Side-chain changes in a minibinder against the bacterial ribonuclease VapC

Target, VapC: MLVDTNIVSYFFRKDTRAAFYEPHVKGKTLFISFITVAELYKWPLERNWSDENKQRLIQYMRSYAVLPFDDQLAWKWAELTVAAKKAGNELSWADSWIAATALRHNLPLVTHNGKHFGKVPGVTLISENRENV

Starting binder, 65 residues: SEEAMTRALFAVSEAVELSPTREEFLRRVHAAIERIRIELGLDDPDEVRELYDMADLFGEKFYPQ

Folding the sequences together gives this model.
């Protein structure tokens, strides 16, 4: 299953919301986008983390498999973006690439932002945000 | 910029598949960042530094010592 940036952050920081997602991810292979890796790496760069703390994040990130950025992903992203614009449901830059990754690889997406991704046709969502009906 | 980061991440992904060492990975990604800087006209030194720093972190992730 694909996990978004917020879900990874919840687990890394031991946020209380992580408990809602633990049952869904336990024993599963977890995938992330290169976008998610880049978003998480901004923390140590903006905050000038010590080498030790940077390595702790990098080592934690190795528990996730990073899906490649390739031409098929770019094609899926273009299709999704054009359709979203025509429907008036444009996504943010990061969310658009994460949604495209889920579609490209036929993976369910684990996210706390189910409202944002719920407008994307064909994405299977796993969200413990109780506003997703 | 979001376009620059997107192009850099495509370059990182390709470099991971092609590079047997961290040194070759960084050589490929640094060359790609230079092309991105020129093609997009990036003149903010903080943005360019962010791209290079990001490449280093990816190199550490995929090519540990």
């Amino acid at each position: 299953m694909l996990v978004d940036t917020n879900i990874v952050s919840y687990f890394f920081r031991k946020d209380t919301r992580a408990a809602f997602y633990e049952p869904h991810v336990k024993g599963k292979t977890l995938f992330i986008s290169f976008i998610t890796v880049a978003e998480l790496y901004k923390w140590p760069l903006e905050r000038n983390w010590s080498d030790e703390n940077k390595q702790r994040l990098i080592q934690y990130m190795r528990s996730y498999a990073v899906l490649p950025f390739d031409d098929q992903l770019a094609w899926k992203w273009a299709e999704l973006t054009v359709a979203a614009k025509k429907a008036g449901n444009e996504l943010s830059w990061a969310d658009s690439w994460i949604a495209a990754t889920a579609l490209r690889h036929n993976l369910p997406l684990v996210t706390h932002n189910g409202k944002h991704f719920g407008k994307v046709p064909g994405v299977t969502l796993i969200s413990e945000n109780r506003e997703n009906v | 910029s979001e376009e620059a980061m997107t192009r850099a991440l495509f370059a990182v992904s390709e470099a991971v598949e092609l590079s047997p060492t961290r040194e070759e990975f960084l050589r490929r990604v640094h060359a790609a960042i230079e092309r991105i800087r020129i093609e997009l006209g990036l003149d903010d030194p903080d943005e360019v530094r962010e791209l290079y720093d990001m490449a280093d972190l990816f190199g550490e992730k995929f090519y540990p010592q």

The site on VapC was mostly helical. The binder's first helix lay against target Phe34, Ile35, Trp93, Trp97 and the loop around Phe69, while its third helix ran across target Phe34, Tyr41, Leu45, Ile58 and Arg62. All structures here were computed, so read every binding effect as a prediction rather than a measurement. Each candidate was made from the best design up to that point, which I call the parent sequence.

The first candidate was D46E, on the binder's third helix, where Asp46 had no lasting contact with VapC. Once D46E was made, the binder was predicted to grip the target about as tightly as the parent sequence, which was kept. Glu46 made no lasting contact either, so the extra methylene probably had little to act on.

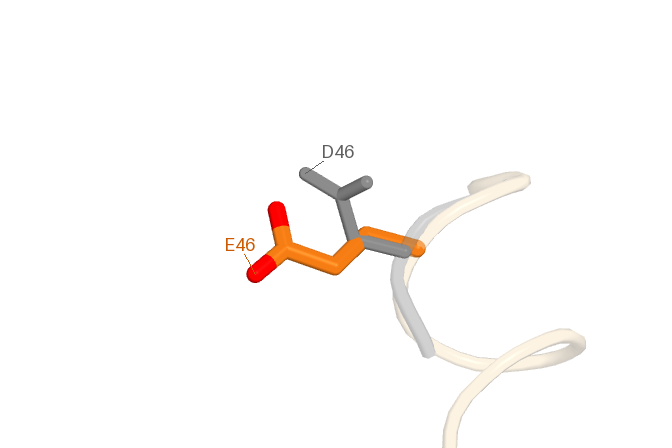
D46E, with the old side chain gray and the new one orange; target residues, blue in the close-ups, are too distant to appear here. Only one of the repeated predictions is pictured each time, with dashes for its possible hydrogen bonds; the description keeps to bonds found in a majority of the models.

L57M changed a third-helix leucine that rested against target Tyr41 and Leu45. The model suggested that it left affinity far lower than before, and it was dropped. No reliable bound arrangement emerged. Both residues are hydrophobic, so the branched shape of leucine may have mattered.

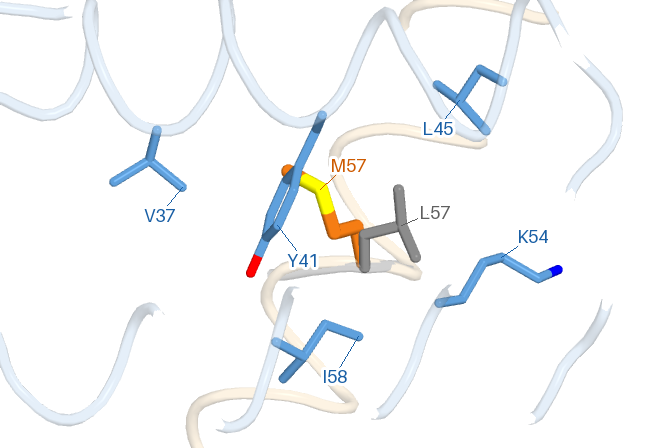
L57M overlaid on the parent pose, near target Tyr41, Leu45 and Ile58.

F10Y added a hydroxyl to a first-helix ring that sat among target Phe69, Asp70, Ala74 and Trp97. Versus the parent sequence, F10Y was predicted to bind far worse. The binder could not be placed with confidence. A buried hydroxyl needs both room and a hydrogen-bond partner, and this pocket may not have supplied them.

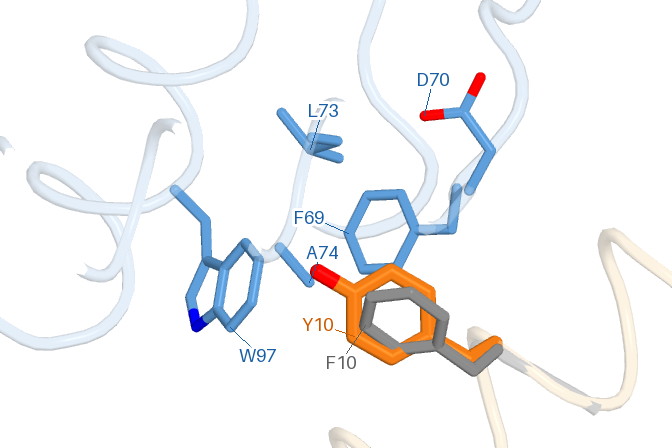
F10Y overlaid on the parent pose, among target Phe69, Asp70, Ala74 and Trp97.

F10I+S13D+E60R changed that ring and two polar residues. Binder Ser13 had touched target Phe34 and Phe69 and hydrogen-bonded to the latter's backbone. Binder Glu60 had leaned on target Ile58, with hydrogen bonds to Gln55 and, through its own backbone, Arg62. For this combination, computed binding was much lower, with no dependable pose. Losing the ring, adding a charge beside the target loop or reversing a charge could each have been responsible.

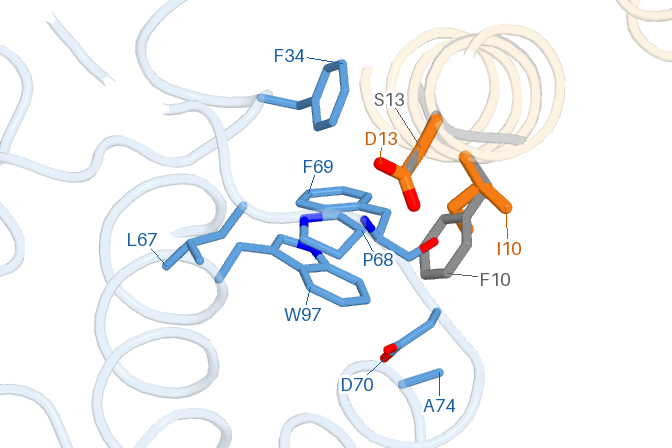
F10I and S13D overlaid on the parent pose, near target Phe34, Phe69, Asp70 and Trp97.

In L57R+F58M+P64H, binder Leu57 had contacted target Tyr41 and Leu45, its neighbor Phe58 had met target Phe34, Val37 and Tyr41, and Pro64, in the binder's tail, had touched target Arg62. This variant's predicted grip was far looser than before, and its position was uncertain. Arginine on a hydrophobic patch was a plausible cause, though the three effects could not be separated.

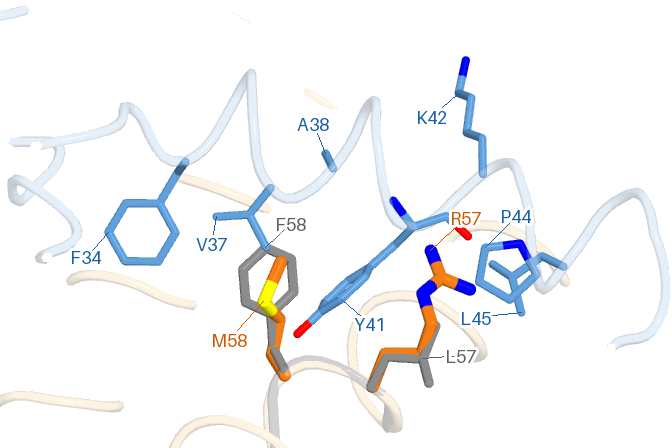
L57R and F58M overlaid on the parent pose, facing target Phe34, Val37, Tyr41 and Leu45.

E50I replaced a third-helix glutamate that only grazed target Lys42 and Leu45. What E50I did to modeled binding was weaken it sharply, leaving no trustworthy pose. Such faint contacts did not explain so large a loss.

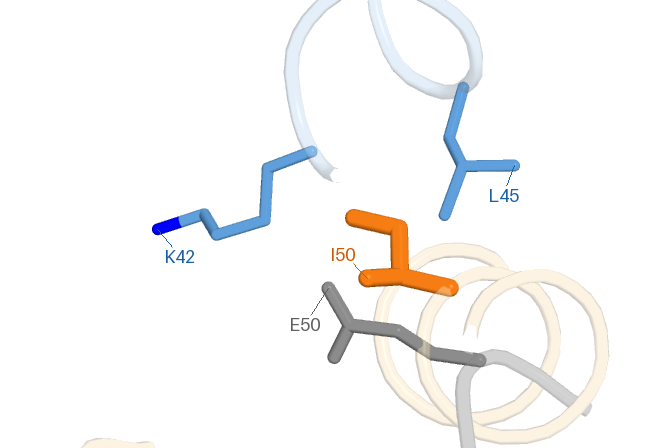
E50I beside target Lys42 and Leu45.

F58Y put a hydroxyl on the binder ring lying against target Phe34, Val37 and Tyr41. Once it was made, the binder was expected to hold VapC far more loosely than the parent sequence did. Tyr58 kept those contacts, added target Ala38 and hydrogen-bonded to the backbones of Phe34 and Ala38. However, binder Leu9 lost target Phe34 and Ile35, and binder Pro64 lost target Arg62. The new bonds probably did not repay the cost of burying a polar group and disturbing the packing elsewhere.

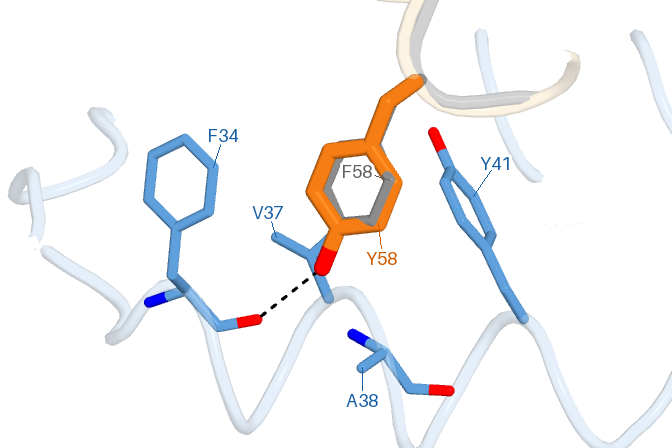
F58Y against target Phe34, Val37, Ala38 and Tyr41.

E2P+S13R+M54Q altered binder Glu2, which lay on target Trp93, binder Ser13 at the target loop, and binder Met54, which covered target Ala38 and Tyr41. The model suggested that this left affinity much lower, and it gave no convincing complex. Proline can disturb a helix, arginine may have been too large for the serine's space, and glutamine made a hydrophobic contact polar. Any of these could have contributed.

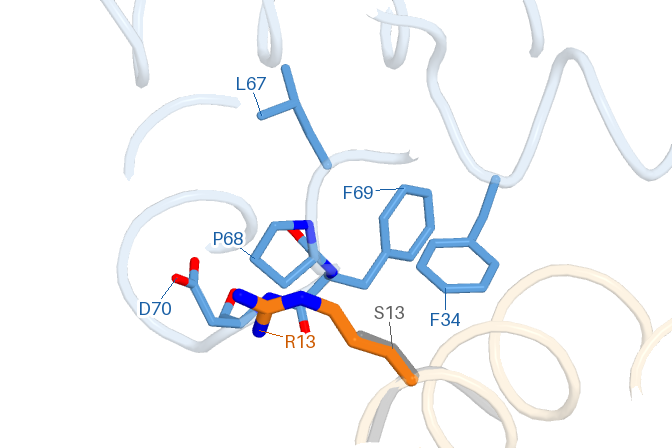
S13R overlaid on the parent pose, near target Phe34, Pro68 and Phe69.

E2R+F10W+M54Q again changed binder Glu2 and Met54, and enlarged the ring that sat between target Phe69 and Trp97. Versus the parent sequence, it bound far worse in the prediction, with no reliable placement. Tryptophan may have overfilled the pocket, but it was not tested alone.

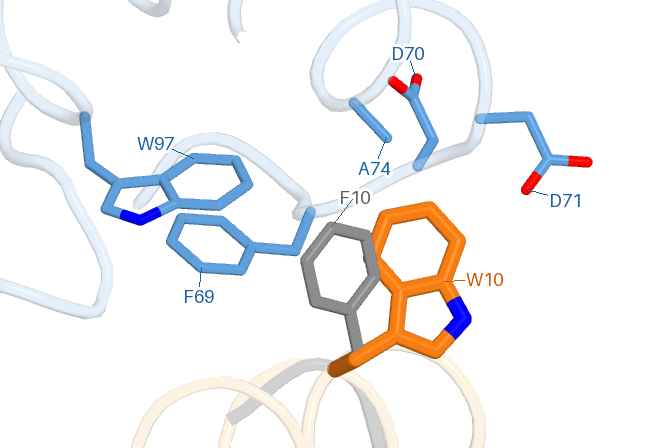
F10W overlaid on the parent pose, among target Phe69, Asp70, Ala74 and Trp97.

S13M changed only the binder serine that touched target Phe34 and bonded to the Phe69 backbone. For S13M, predicted binding was far lower, and the pose was unresolved. Methionine is larger and lacks the hydroxyl, so size, the missing hydrogen bond or both probably mattered.

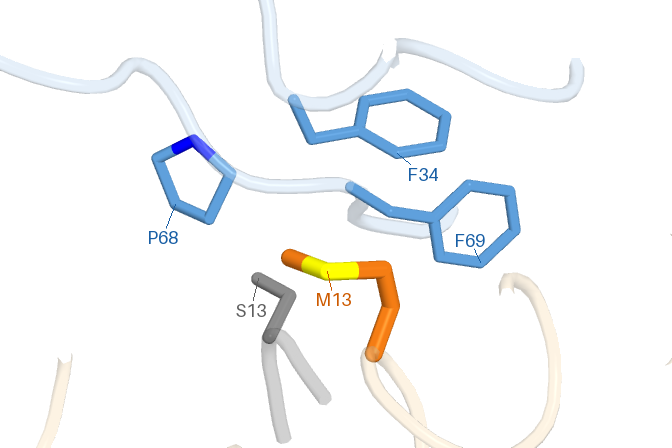
S13M beside target Phe34, Pro68 and Phe69.

E2Q+E50A+K61Q removed three binder charges. Glu2 had touched target Trp93, Glu50 had brushed target Lys42 and Leu45, and Lys61 had hydrogen-bonded to the backbone of target Met61 and, through its own backbone, to target Arg62. The variant's computed grip was much looser than before. With no dependable structure the cause stayed open, and the starting design remained the parent sequence.

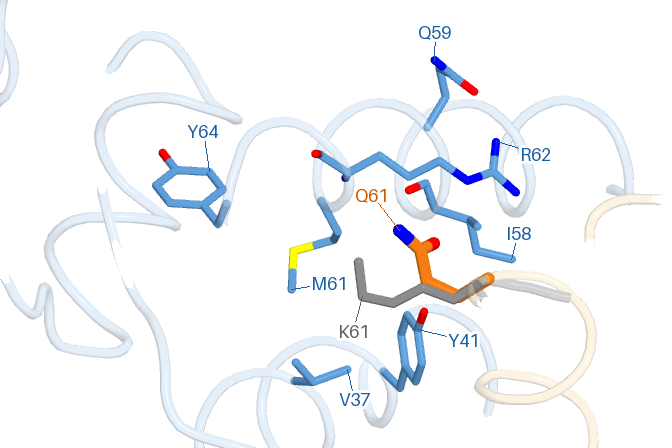
K61Q overlaid on the parent pose, near target Tyr41, Met61 and Arg62.

S1N+E3D+E17R changed the binder's N-terminus and first helix. Ser1 and Glu3 had no persistent target contact, and Glu17 just reached target Pro68. What the trio did to predicted binding was strengthen it, and it became the parent sequence. None of the new residues held a steady contact, though binder Phe58 gained one with target Ala38. The benefit was presumably indirect and could not be assigned to one change.

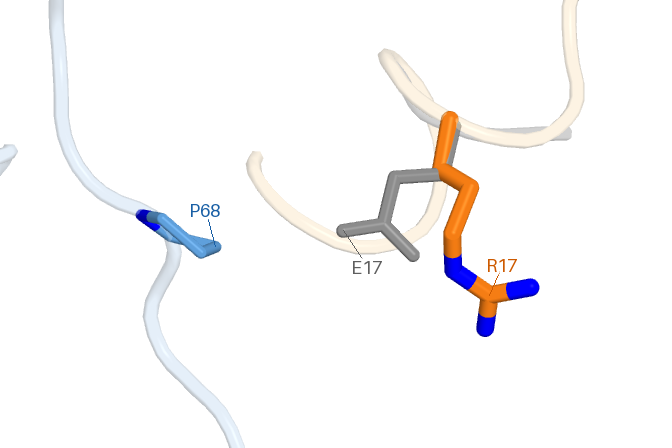
E17R near target Pro68.

E2I+D53S+F58Y replaced binder Glu2 on target Trp93, binder Asp53 on target Leu45, and binder Phe58 on target Phe34, Val37, Ala38 and Tyr41. Once these changes were made, the binder was predicted to grip far more loosely than the parent sequence, and no clear pose formed. F58Y was the obvious suspect from its solo result, although the other two may have added to the loss.

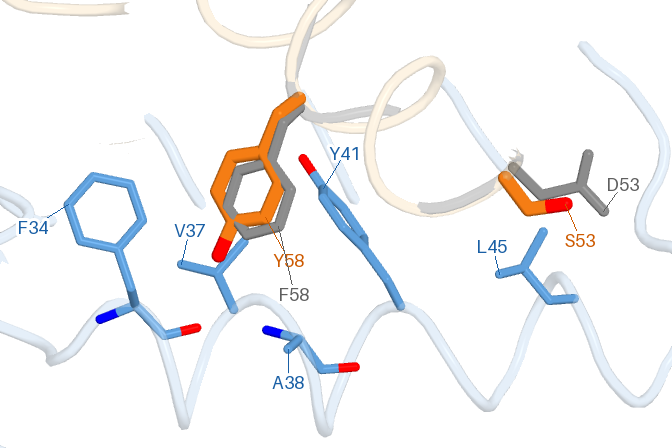
F58Y and D53S overlaid on the parent pose, facing target Phe34, Ala38, Tyr41 and Leu45.

A8F put a large ring in place of a first-helix alanine with no steady hold on VapC. The model suggested that it left affinity higher than before, and it was carried forward. Phe8 did not engage the target either. Instead, binder Met54 gained target Lys42 and Leu45, while binder Phe58 lost target Ala38 and binder Lys61 lost target Val37. The ring may have adjusted how the binder's helices sat together.

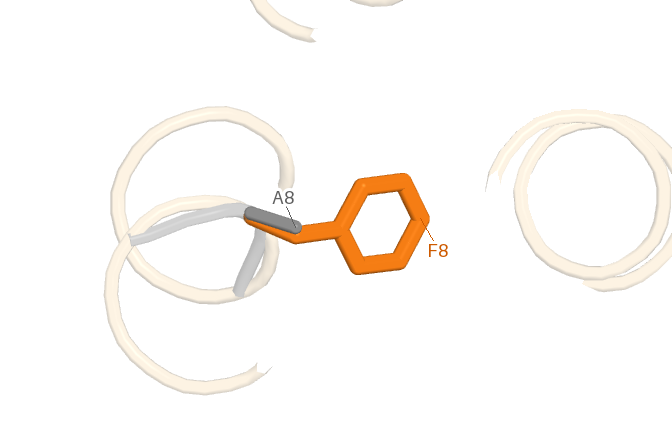
A8F, with no target residue near enough to be drawn.

S13E+L57E+E60D changed binder Ser13 at target Phe34 and Phe69, binder Leu57, by then touching target Tyr41, Leu45 and Ile58, and binder Glu60, the partner of target Gln55. Versus the parent sequence, it was predicted to bind far worse, and it could not be positioned reliably. Two new carboxylates against hydrophobic surfaces were probably costly, and the shorter Asp60 may have fallen short of its partner.

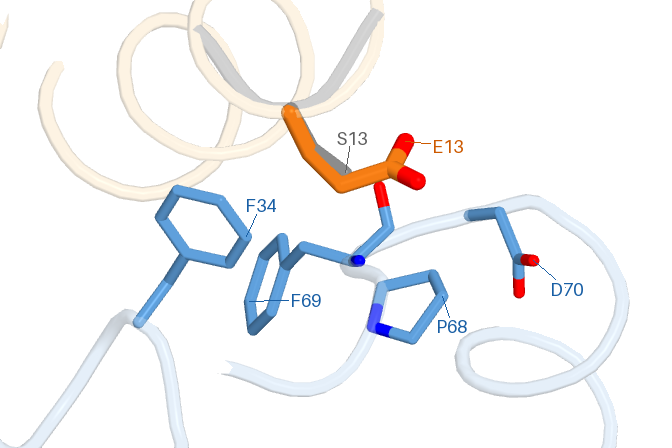
S13E overlaid on the parent pose, near target Phe34, Phe69 and Asp70.

K61Q, on its own, replaced the binder lysine that bonded to the backbone of target Met61. For K61Q, computed binding was higher, and the change joined the parent sequence. Gln61 hydrogen-bonded to target Tyr41 and, through its backbone, to target Arg62, while binder Phe58 lost contact with Tyr41. A neutral amide plausibly suited a spot between a tyrosine and a positive arginine. The earlier loss with E2Q+E50A+K61Q therefore probably came from the other two changes or the different parent sequence.

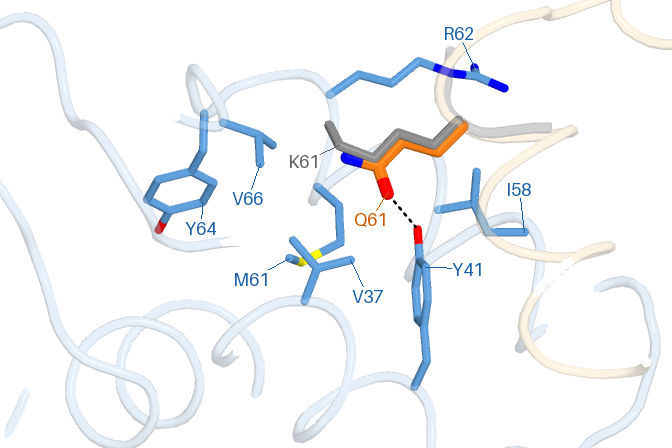
K61Q among target Val37, Tyr41, Met61 and Arg62.

D53E lengthened the third-helix aspartate resting on target Leu45. This variant's modeled grip was about as tight as before, and it was not kept. Glu53 touched the same leucine, which suggested that either acid could supply the contact.

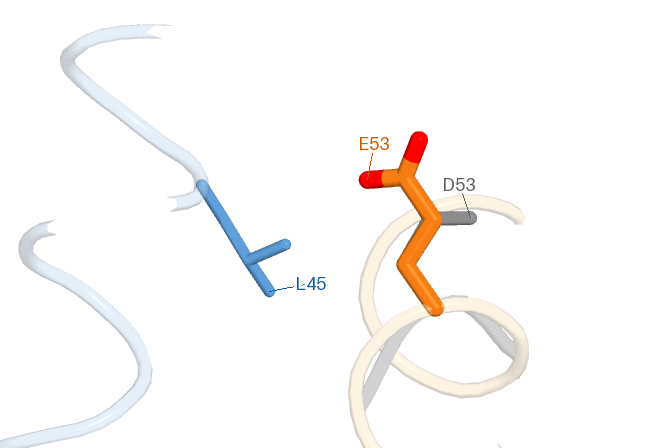
D53E beside target Leu45.

In E50D+D53E+F58Y, binder Glu50 had been sitting near the like charge of target Glu46, binder Asp53 on target Leu45, and binder Phe58 on target Phe34 and Val37. What the combination did to predicted binding was weaken it greatly. Asp50 avoided the close charge pairing and skimmed target Leu45, which Glu53 still touched. Tyr58 again bonded to the backbones of target Phe34 and Ala38, contacting both along with Val37 and Tyr41. Given the single changes, the tyrosine was the likeliest cause, though E50D was never isolated.

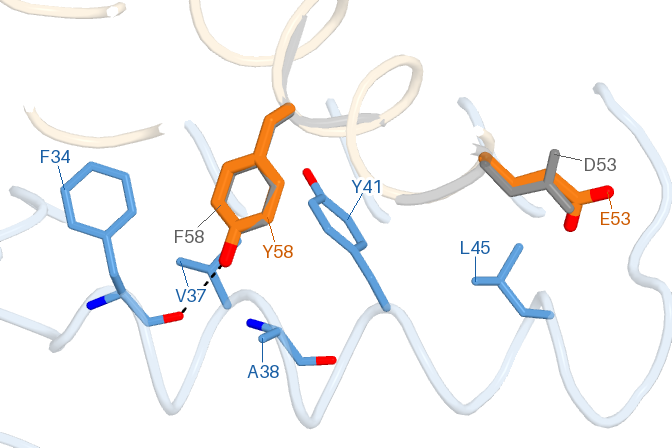
F58Y and D53E facing target Phe34, Val37, Ala38, Tyr41 and Leu45.

M54L replaced the binder methionine spanning target Ala38, Tyr41, Lys42 and Leu45. Once it was made, the binder was expected to grip about as tightly as the parent sequence, which stayed in place. Leu54 reached only target Tyr41 and Leu45, but binder Phe58 regained target Ala38 and binder Gln61 settled against target Tyr41, perhaps offsetting the loss.

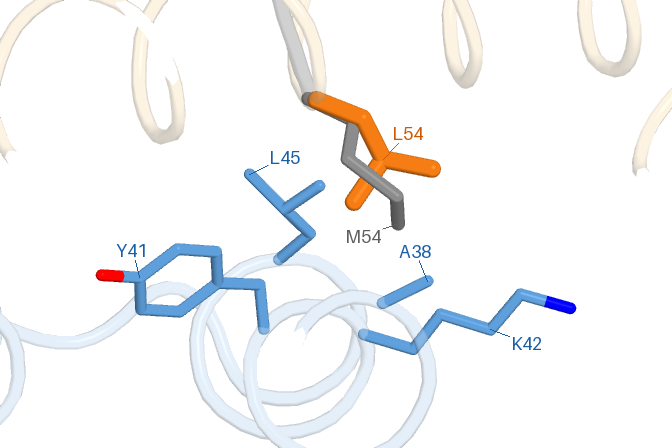
M54L against target Ala38, Tyr41, Lys42 and Leu45.

The best design overall carried S1N+E3D+A8F+E17R+K61Q. It was predicted to bind far better than the starting design, with a confidently modeled interface.

Final binder: NEDAMTRFLFAVSEAVRLSPTREEFLRRVHAAIERIRIELGLDDPDEVRELYDMADLFGEQFYPQ

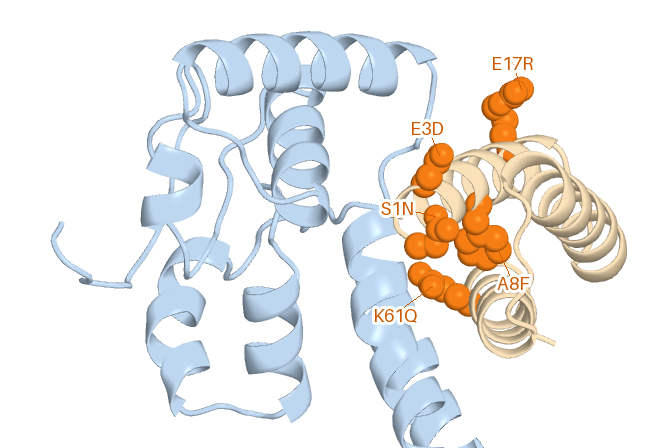
The final complex, with VapC pale blue, the binder pale orange and the side chains that differ from the start as orange spheres.

Overall, the predictions favored a closely fitted hydrophobic face on two helices. On the first, binder Leu9 and Val12 covered target Phe34, Phe10 filled the pocket by target Phe69 and Trp97, and Glu2, Met5 and Thr6 met target Trp93. Binder position 13 appeared to need a small side chain that could hydrogen-bond to the target loop's backbone. On the third helix, the predictions favored leucine at 57 and methionine or leucine at 54 over target Tyr41 and Leu45, with binder Phe58 and Phe62 against target Phe34.

Around that face, they favored glutamine at binder position 61 for target Tyr41 and accepted either acid at 53. Binder Glu60 bonded to target Gln55 but was never changed alone. The changes to avoid were tyrosine at 10 or 58, larger or charged residues at 13, and replacement of Leu57 or Glu50, since every candidate containing one was predicted to bind far worse. Positions away from the contact face also deserved attention, as A8F and S1N+E3D+E17R both improved computed binding without any steady target contact of their own.